# Nanobody variants against a bacterial PIN domain protein

The target was a PIN domain-containing protein from bacteria.

Target sequence: MKAVLLDSDIILDAMSDRIPFSDDAIRILNLCERREIHGLTTPVILSNLYYILRRLGMKHTHILDHFRNLLTNILFDIVEIDKKSILEAIDSDFSDFEDAIQNYSAEQHPEISIIITRNTKDYKESNIAVMSPKEFLNSLM

Starting nanobody (VHH), 115 residues: EVQLVESGGGLVQTGDSLRLSCAASGSTSLIVSMAWFRQAPGKQRELVARVRSDGSTDYADFAKVRFTISRDTAKQTVYLQMSSLRPEDTAVYYCAVRNSLRRYWGQGTQVTVSS

The two are predicted to dock like this:
């Protein structure tokens, strides 16, 4: 059973039906719901998603309904962010501090082996596999 | 589960207008977009128009001028107003709705435009 970290762009693509990316994102979330893979995300990603969805005009209560469905039916778990992973992010060569935090929290997690993101270049310093949605789906064939 | 009921198809003449309707029922609170697709004989199914939950729309190039998608959020119903119909618009038109996991399809409604 593969455990994967889903970057915010994957979840956003599915929730906003963003063409051309939404089809691959939805396929990955479908695998998570069926427990064919274990999908995880972070509290920081959820907070960023809320902000973005409000900017796109989605109502507060609808966002929370989507988050409840995501957490209850789709995601396996939330990755904890601790002082150690933040210190590793501070000391890293990542150019984006939030990406560093996501990366080191994922690396610390005992089961996560893959980060799925459309921005694979942003994770070039990662010690675990980083794949685009299409690369990940192709790897399952 | 989401159930879709389509209506409004039929046989019309070149230059006519036609309005397609699709009502969604069931678990509709998580719908993120509603759309119309079409499939002519021997061709792949193609997007005609989409409306997202934020009200934004996408149109295929062939539809931008002649077709209008709209929705009634209270009824969870999506409409396609088709104007200036041409024989090449002949196709089965499918309603589609999407949540973050699945796309649901209607059974399709035939639109036939005679010359």
């Amino acid at each position: 059973m593969k455990a994967v970290l889903l970057d915010s762009d994957i979840i956003l693509d599915a929730m906003s039906d963003r063409i051309p990316f939404s089809d691959d994102a939805i396929r990955i979330l479908n695998l998570c719901e069926r427990r064919e893979i274990h999908g995880l995300t972070t509290p920081v990603i959820l907070s960023n998603l809320y902000y973005i969805l409000r900017r796109l005009g989605m109502k507060h209560t609808h966002i929370l309904d989507h988050f409840r469905n995501l957490l209850t039916n789709i995601l396996f778990d939330i990755v904890e962010i601790d002082k150690k992973s933040i210190l590793e992010a501070i000391d890293s060569d990542f150019s984006d501090f939030e990406d560093a935090i996501q990366n080191y929290s994922a690396e610390q997690h005992p089961e996560i082996s893959i980060i799925i993101t459309r921005n694979t270049k942003d994770y070039k310093e990662s010690n675990i596999a980083v794949m685009s949605p299409k690369e990940f789906l192709n790897s399952l064939m | 589960e989401v159930q879709l009921v389509e209506s409004g198809g039929g046989l019309v003449q070149t230059g006519d207008s036609l309005r397609l309707s699709c009502a969604a029922s069931g678990s509709t609170s998580l719908i993120v977009s509603m759309a119309w697709f079409r499939q002519a004989p021997g061709k792949q199914r193609e997007l005609v128009a989409r409306v997202r939950s934020d009200g934004s729309t996408d149109y295929a190039d062939f539809a931008k001028v002649r077709f209008t998608i709209s929705r009634d959020t209270a009824k969870q119903t999506v409409y396609l107003q088709m104007s200036s119909l041409r024989p090449e618009d002949t196709a089965v038109y499918y309603c589609a709705v999407r949540n973050s996991l699945r796309r649901y399809w209607g059974q399709g409604t035939q639109v036939t435009v005679s010359s």

All structures and binding outcomes were computed from models of the complex, not measured. Residues are numbered sequentially along each chain, without an antibody numbering scheme.

The starting design had no reliably predicted position on the target. It served as the first incumbent, the best design so far, on which each variant was built and against which it was judged. All changes were made in the binder.

## 1. N99P and S100W

Introduced into CDR3, N99P and S100W left predicted affinity about the same. Proline restricts the backbone and tryptophan adds a large aromatic surface, but the binder still had no dependable placement from which to read contacts. The starting design remained the incumbent.

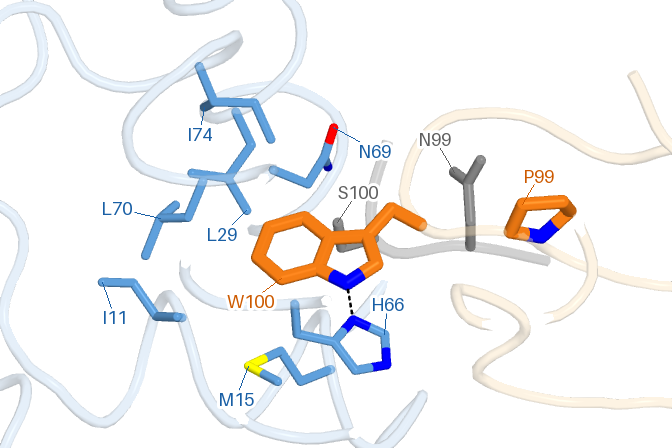
N99P and S100W near target M15, L29, H66 and I74, with old side chains gray, new ones orange and target residues blue. Throughout, dashed lines are the polar contacts of just the one model drawn; the text counts only contacts that most of the models share.

## 2. S33Y and S100W

For S33Y in CDR1 with S100W in CDR3, predicted binding was lower. Two small serines became bulky aromatics. Neither design could be placed with confidence, so the loss had no structural explanation, and both changes were dropped.

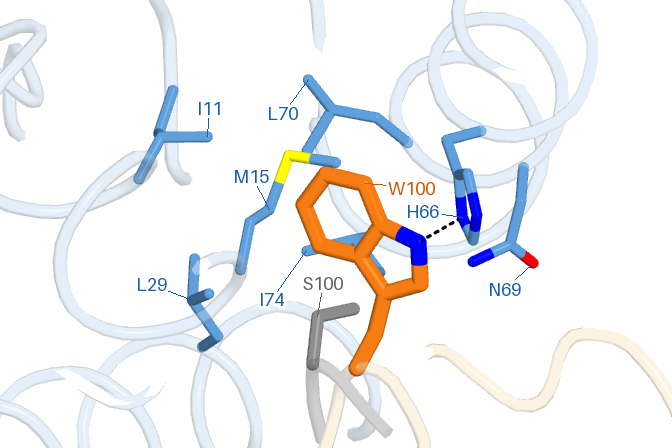
S100W with target M15, L29, H66 and I74.

## 3. L30Y and R102H

The computed outcome for L30Y in CDR1 and R102H in CDR3, against the incumbent, was a loss. Leucine gave way to a larger phenol, and positively charged arginine to a shorter, mostly neutral ring. The pose stayed uncertain, and the pair was discarded with neither change singled out.

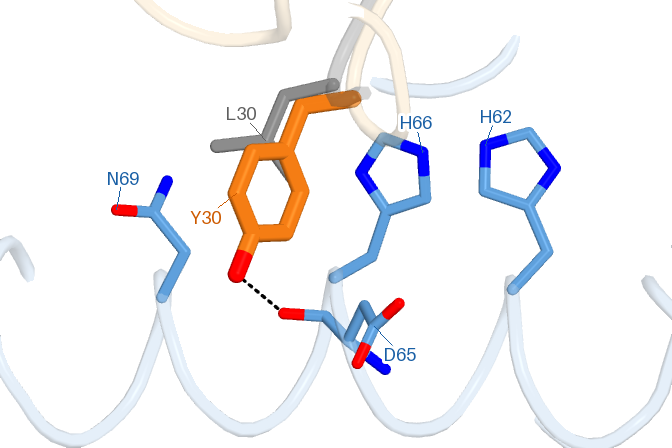
L30Y with target H62, D65, H66 and N69.

## 4. R98D

Introduced alone, R98D compromised predicted affinity. It replaced a long, positive CDR3 side chain with a short, negative one. This suggested that arginine's charge or reach mattered, although no partner could be identified without a settled pose. R98 was kept.

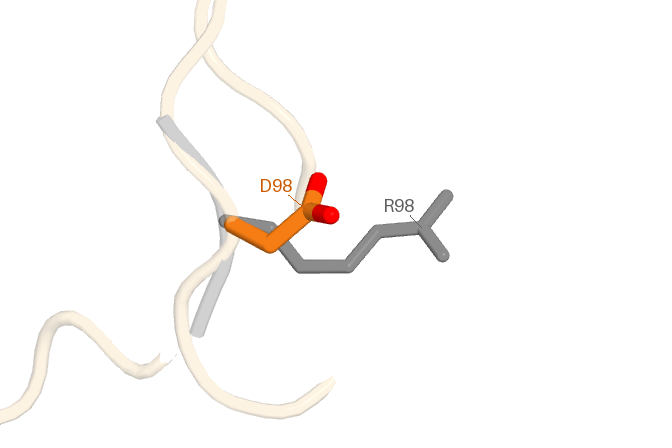
R98D, with the old binder laid onto the new pose and no target residue near enough to draw.

## 5. D54F and R102K

For D54F in CDR2 with R102K in CDR3, predicted binding was far higher. The binder now took a well-defined position, with F54 lying against target S16, L56, G57 and M58. This largely nonpolar patch plausibly suited a phenyl ring better than aspartate, whose charge is costly to remove from water.

Binder K102 made no lasting contact. The geometry pointed toward F54, but this variant could not separate the two changes. Both passed into the new incumbent.

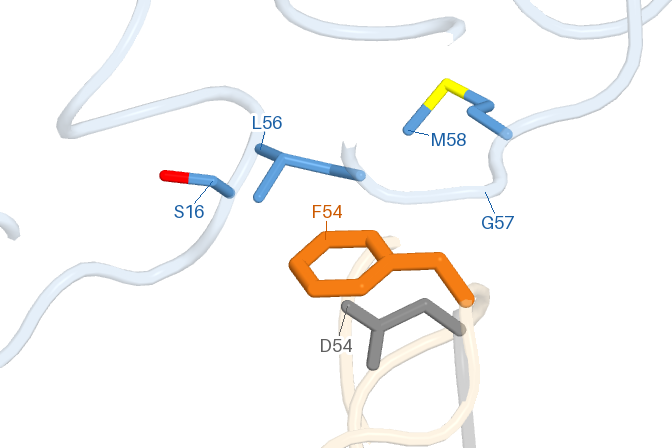
D54F with target S16, L56, G57 and M58.

## 6. D58S and L101N

Against the new incumbent, the modelled outcome for D58S in CDR2 and L101N in CDR3 was a large loss. Binder D58 had only grazed target I19. Binder L101 had rested against target L29, E33 and I74, with a backbone hydrogen bond to target N30.

The variant no longer had a reliable pose. Polar asparagine may have been a poor match for the target's leucine and isoleucine, though D58S could also have been responsible. Neither change was kept.

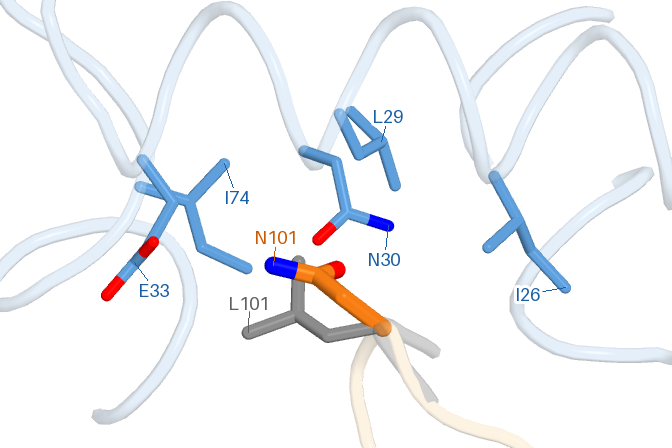
L101N, with the variant laid onto the earlier design's pose, near target L29, N30, E33 and I74.

## 7. D58V and L101M

Together, D58V and L101M severely compromised expected affinity. Binder M101 preserved leucine's contacts and backbone hydrogen bond and added packing against target N30, while binder V58 had no consistent contact.

Elsewhere in CDR2, R52 lost its hydrogen bond to the backbone of target D17, and F54 lost contact with target G57. That pattern suggested a disturbed CDR2, without clearing the methionine. The incumbent stood.

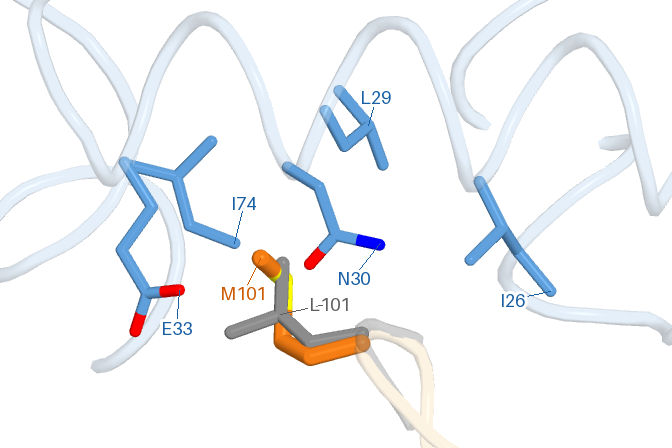
L101M with target L29, N30, E33 and I74.

## 8. D58Y

For D58Y alone, computed binding was far lower. Tyrosine gave up aspartate's faint contact with target I19 and found no stable replacement. The hydrogen bond to the backbone of target D17 passed from binder R52 to binder R50.

So small a direct contact hardly explained the loss. One inference, consistent with the serine and valine variants, was that binder D58 helped position those arginines through its negative charge. D58 was retained.

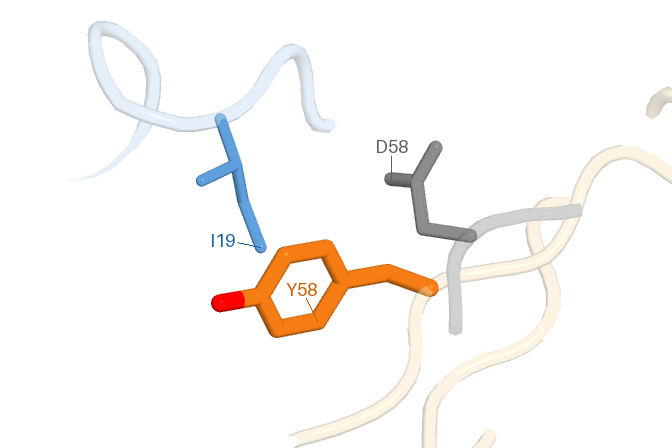
D58Y with target I19.

## 9. F54D and S100W

Relative to the incumbent, F54D with S100W was predicted to be a large loss. The binder gave up the ring that had covered target S16, L56, G57 and M58. It also gained bulk where S100 had only brushed target A14, I26, L29, N69 and I74. Its placement became uncertain, possibly through lost packing, crowding or both, and the variant was set aside.

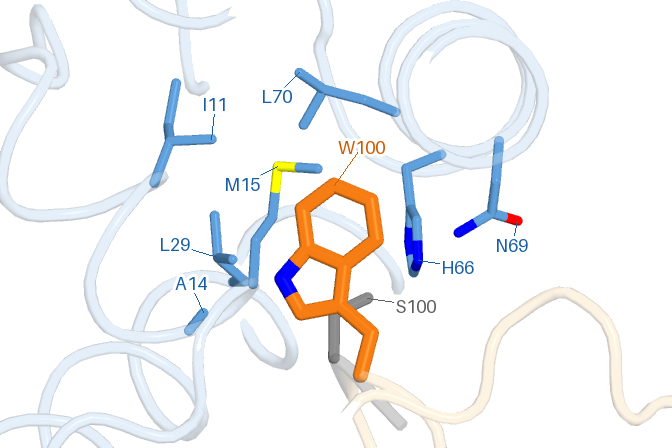
S100W with target A14, M15, L29, H66 and N69.

## 10. N99D and L101V

Introduced into CDR3, N99D and L101V improved predicted affinity. Binder D99, like the asparagine before it, only skimmed target I26. Binder V101 kept the packing against target L29, E33 and I74 and the backbone hydrogen bond to N30, and now packed against N30 too. In CDR1, V32 gained contact with target D17.

The shorter, still nonpolar valine may have let the loop sit closer, or the aspartate may have altered its shape. The two were not tested apart, and both were carried forward.

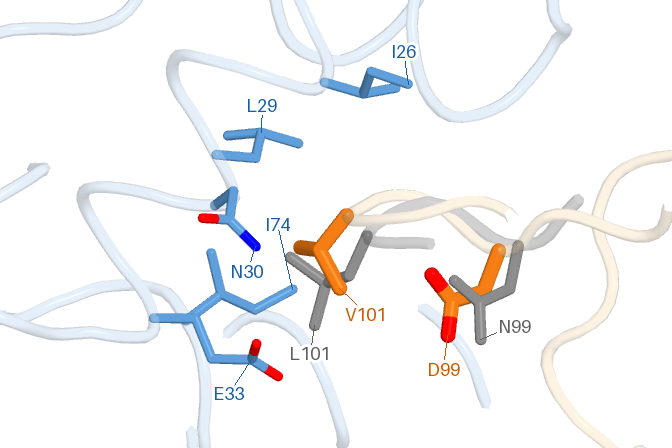
N99D and L101V with target I26, L29, N30, E33 and I74.

## 11. F54D

For F54D by itself, modelled binding was far lower. Phenylalanine had spanned target S16, L56, G57 and M58, whereas aspartate scarcely reached L56. Binder V32 and R98 also lost their packing against target D17, and a new contact between binder S100 and target A14 did not compensate.

This variant isolated the value of F54 and suggested that its ring helped seat the other loops as well. F54 stayed.

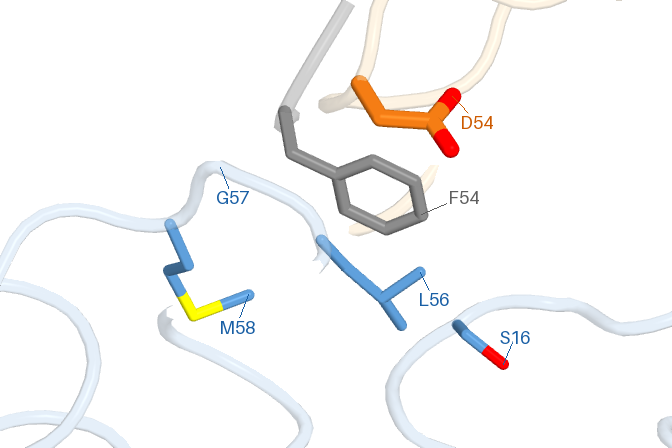
F54D with target S16, L56, G57 and M58.

## 12. S33V and S100T

The predicted outcome for S33V with S100T, compared with the incumbent, was roughly a wash. Binder V33 still packed against target D17 but lacked the hydroxyl that had hydrogen-bonded to it. Binder T100, one methyl group larger than serine, made firmer contact with target I74.

Binder R52 gained a salt bridge to target D17, while binder V32 and R98 stopped packing there and R98 lost its hydrogen bond to target S22. These shifts may have cancelled out. Neither change was adopted.

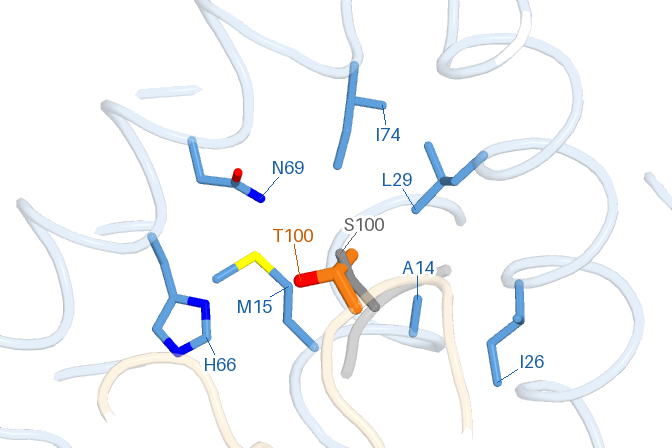
S100T with target A14, I26, L29 and I74.

## 13. K102R

Returning the starting residue to CDR3, K102R improved computed affinity. Lysine had held no steady contact, but arginine formed a salt bridge with target E33. Both are positive, so the advantage probably came from arginine's longer reach and its broad guanidinium group, which pairs well with a carboxylate. This variant became the incumbent.

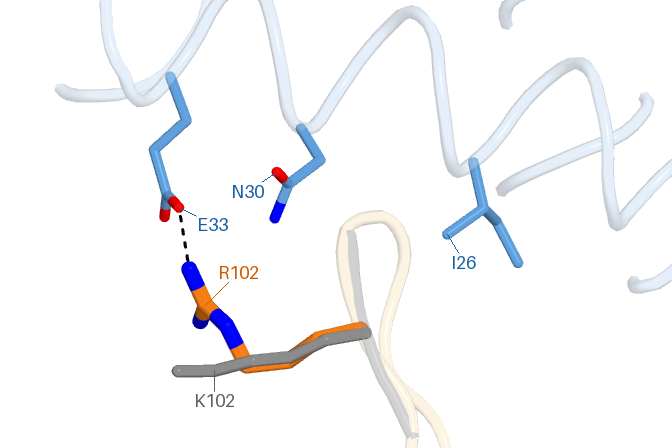
K102R with target I26, N30 and E33.

## 14. I31L and S53F

For I31L in CDR1 with S53F in CDR2, expected binding was lower. Binder L31 lost isoleucine's light touch on target H66. Binder F53 lay against target M58 and H62, where serine had only grazed M58.

However, binder V32 lost its contacts with target S16 and D17. The added aromatic packing may have come at the cost of CDR1's fit, though either change could have caused the shift. Both were dropped.

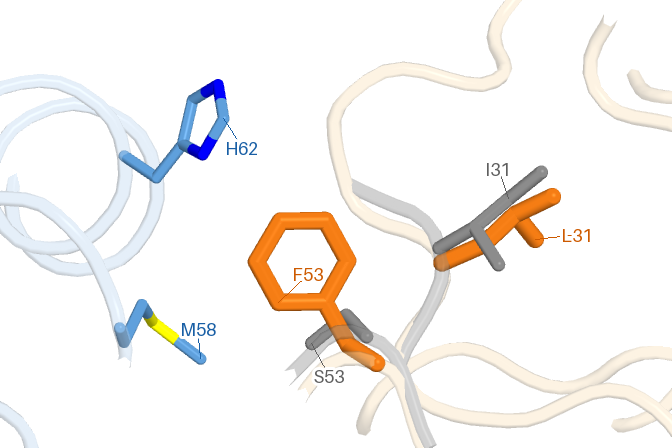
I31L and S53F with target M58 and H62.

## 15. V32F

Set against the incumbent, V32F in CDR1 was a large predicted loss. Valine had fitted against target M15, S16 and D17. Phenylalanine kept M15 but exchanged the others for target M58 and H66, and binder L30 came away from target D65. The ring was probably too large for valine's place, so V32 was kept.

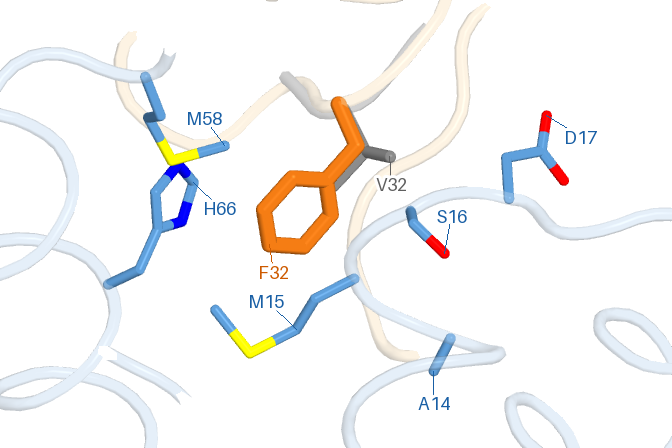
V32F with target M15, S16, D17, M58 and H66.

## 16. L30V and V32F

Introduced together into CDR1, L30V and V32F badly compromised modelled affinity. Binder L30 had stretched across target D65, H66 and N69, while the shorter valine reached only N69. Binder F32 met target A14, M15, D17 and H66 but missed S16, and binder R52 lost its packing against target D17. Shrinking a nearby residue did not rescue the phenylalanine, and the incumbent remained.

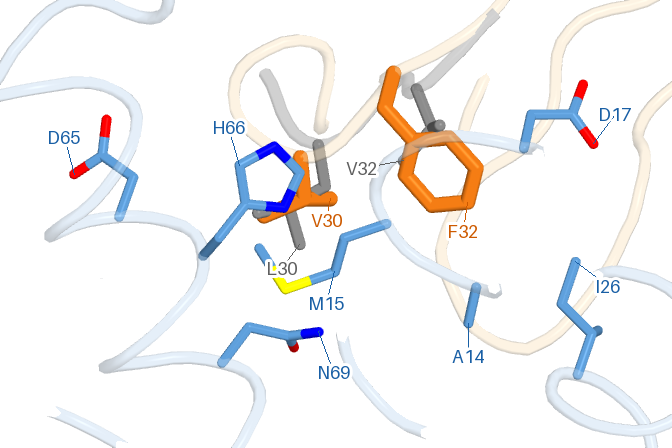
L30V and V32F with target A14, M15, D17, D65, H66 and N69.

## 17. L30E and S100H

For L30E with S100H, predicted binding was far lower. Of leucine's partners, binder E30 retained only target N69. Binder H100 replaced serine's glancing contacts with packing against target M15, H66 and I74 and hydrogen bonds to H66 and N69.

Those additions were not enough. Glutamate may have been repelled by target D65, and burying histidine may have carried its own cost. Neither change was kept.

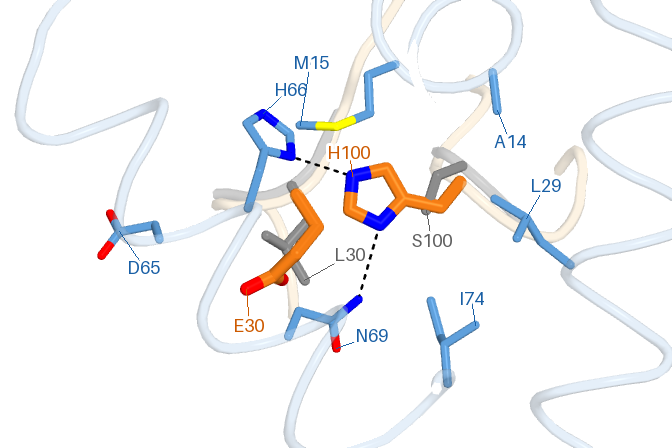
L30E and S100H with target M15, D65, H66, N69 and I74.

## 18. R102Y

The computed outcome for R102Y, with the incumbent as reference, was a loss. Tyrosine packed against target E33 and hydrogen-bonded to it, but the salt bridge was gone. A neutral hydroxyl was apparently a poorer partner for this glutamate than a charged guanidinium. R102 was retained.

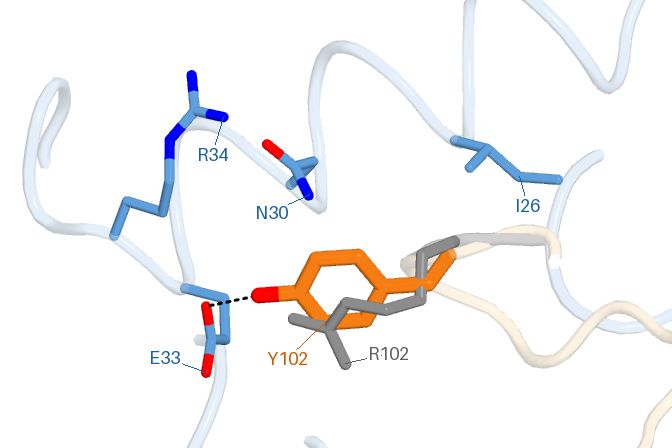
R102Y with target I26, N30, E33 and R34.

## The final design

The best design overall was variant 13, which differed from the start by D54F, N99D and L101V. It had a confidently modelled interface and was predicted to bind far better than the starting design.

Final sequence: EVQLVESGGGLVQTGDSLRLSCAASGSTSLIVSMAWFRQAPGKQRELVARVRSFGSTDYADFAKVRFTISRDTAKQTVYLQMSSLRPEDTAVYYCAVRDSVRRYWGQGTQVTVSS

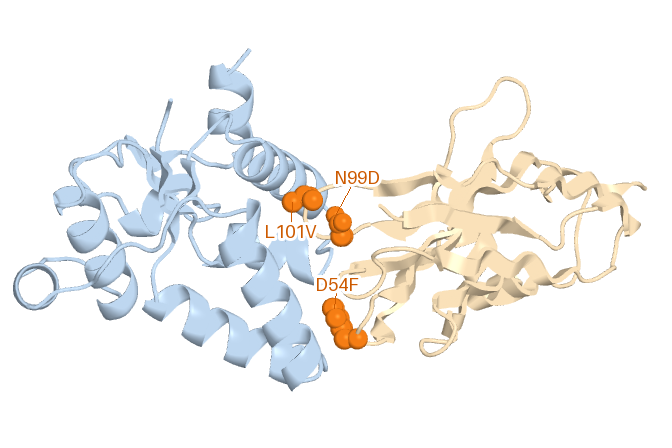
The whole final complex, with the target pale blue, the binder pale orange and side chains that differ from the start as orange spheres.

## What this target wants from a binder

The predictions favored nonpolar side chains of suitable size on several patches. In the final model, binder F54 covered target S16, L56, G57 and M58, and binder L30 spanned target D65, H66 and N69. Compact valines filled the other sites, with binder V32 against target M15, S16 and D17, and binder V101 against target L29, N30, E33 and I74. The gain with V101 was seen only alongside D99.

The favored design met the target's acidic residues with arginines and hydrogen bond donors. Binder S33, R50, R52 and R98 converged on target D17, with R50 and R98 forming salt bridges, and R98 also engaged target D23 and S22. Opposite target E33, arginine was preferred to lysine or tyrosine at binder position 102. Binder D58 appeared worth keeping despite minimal target contact.

The predictions disfavored aspartate at binder position 54 or 98, phenylalanine at 32 and tyrosine at 58. Replacing binder L30 or placing a large ring at 100 never helped, although these were tried only in pairs. Variants that added contacts while disturbing the existing fit around target S16 and D17 brought no predicted gain.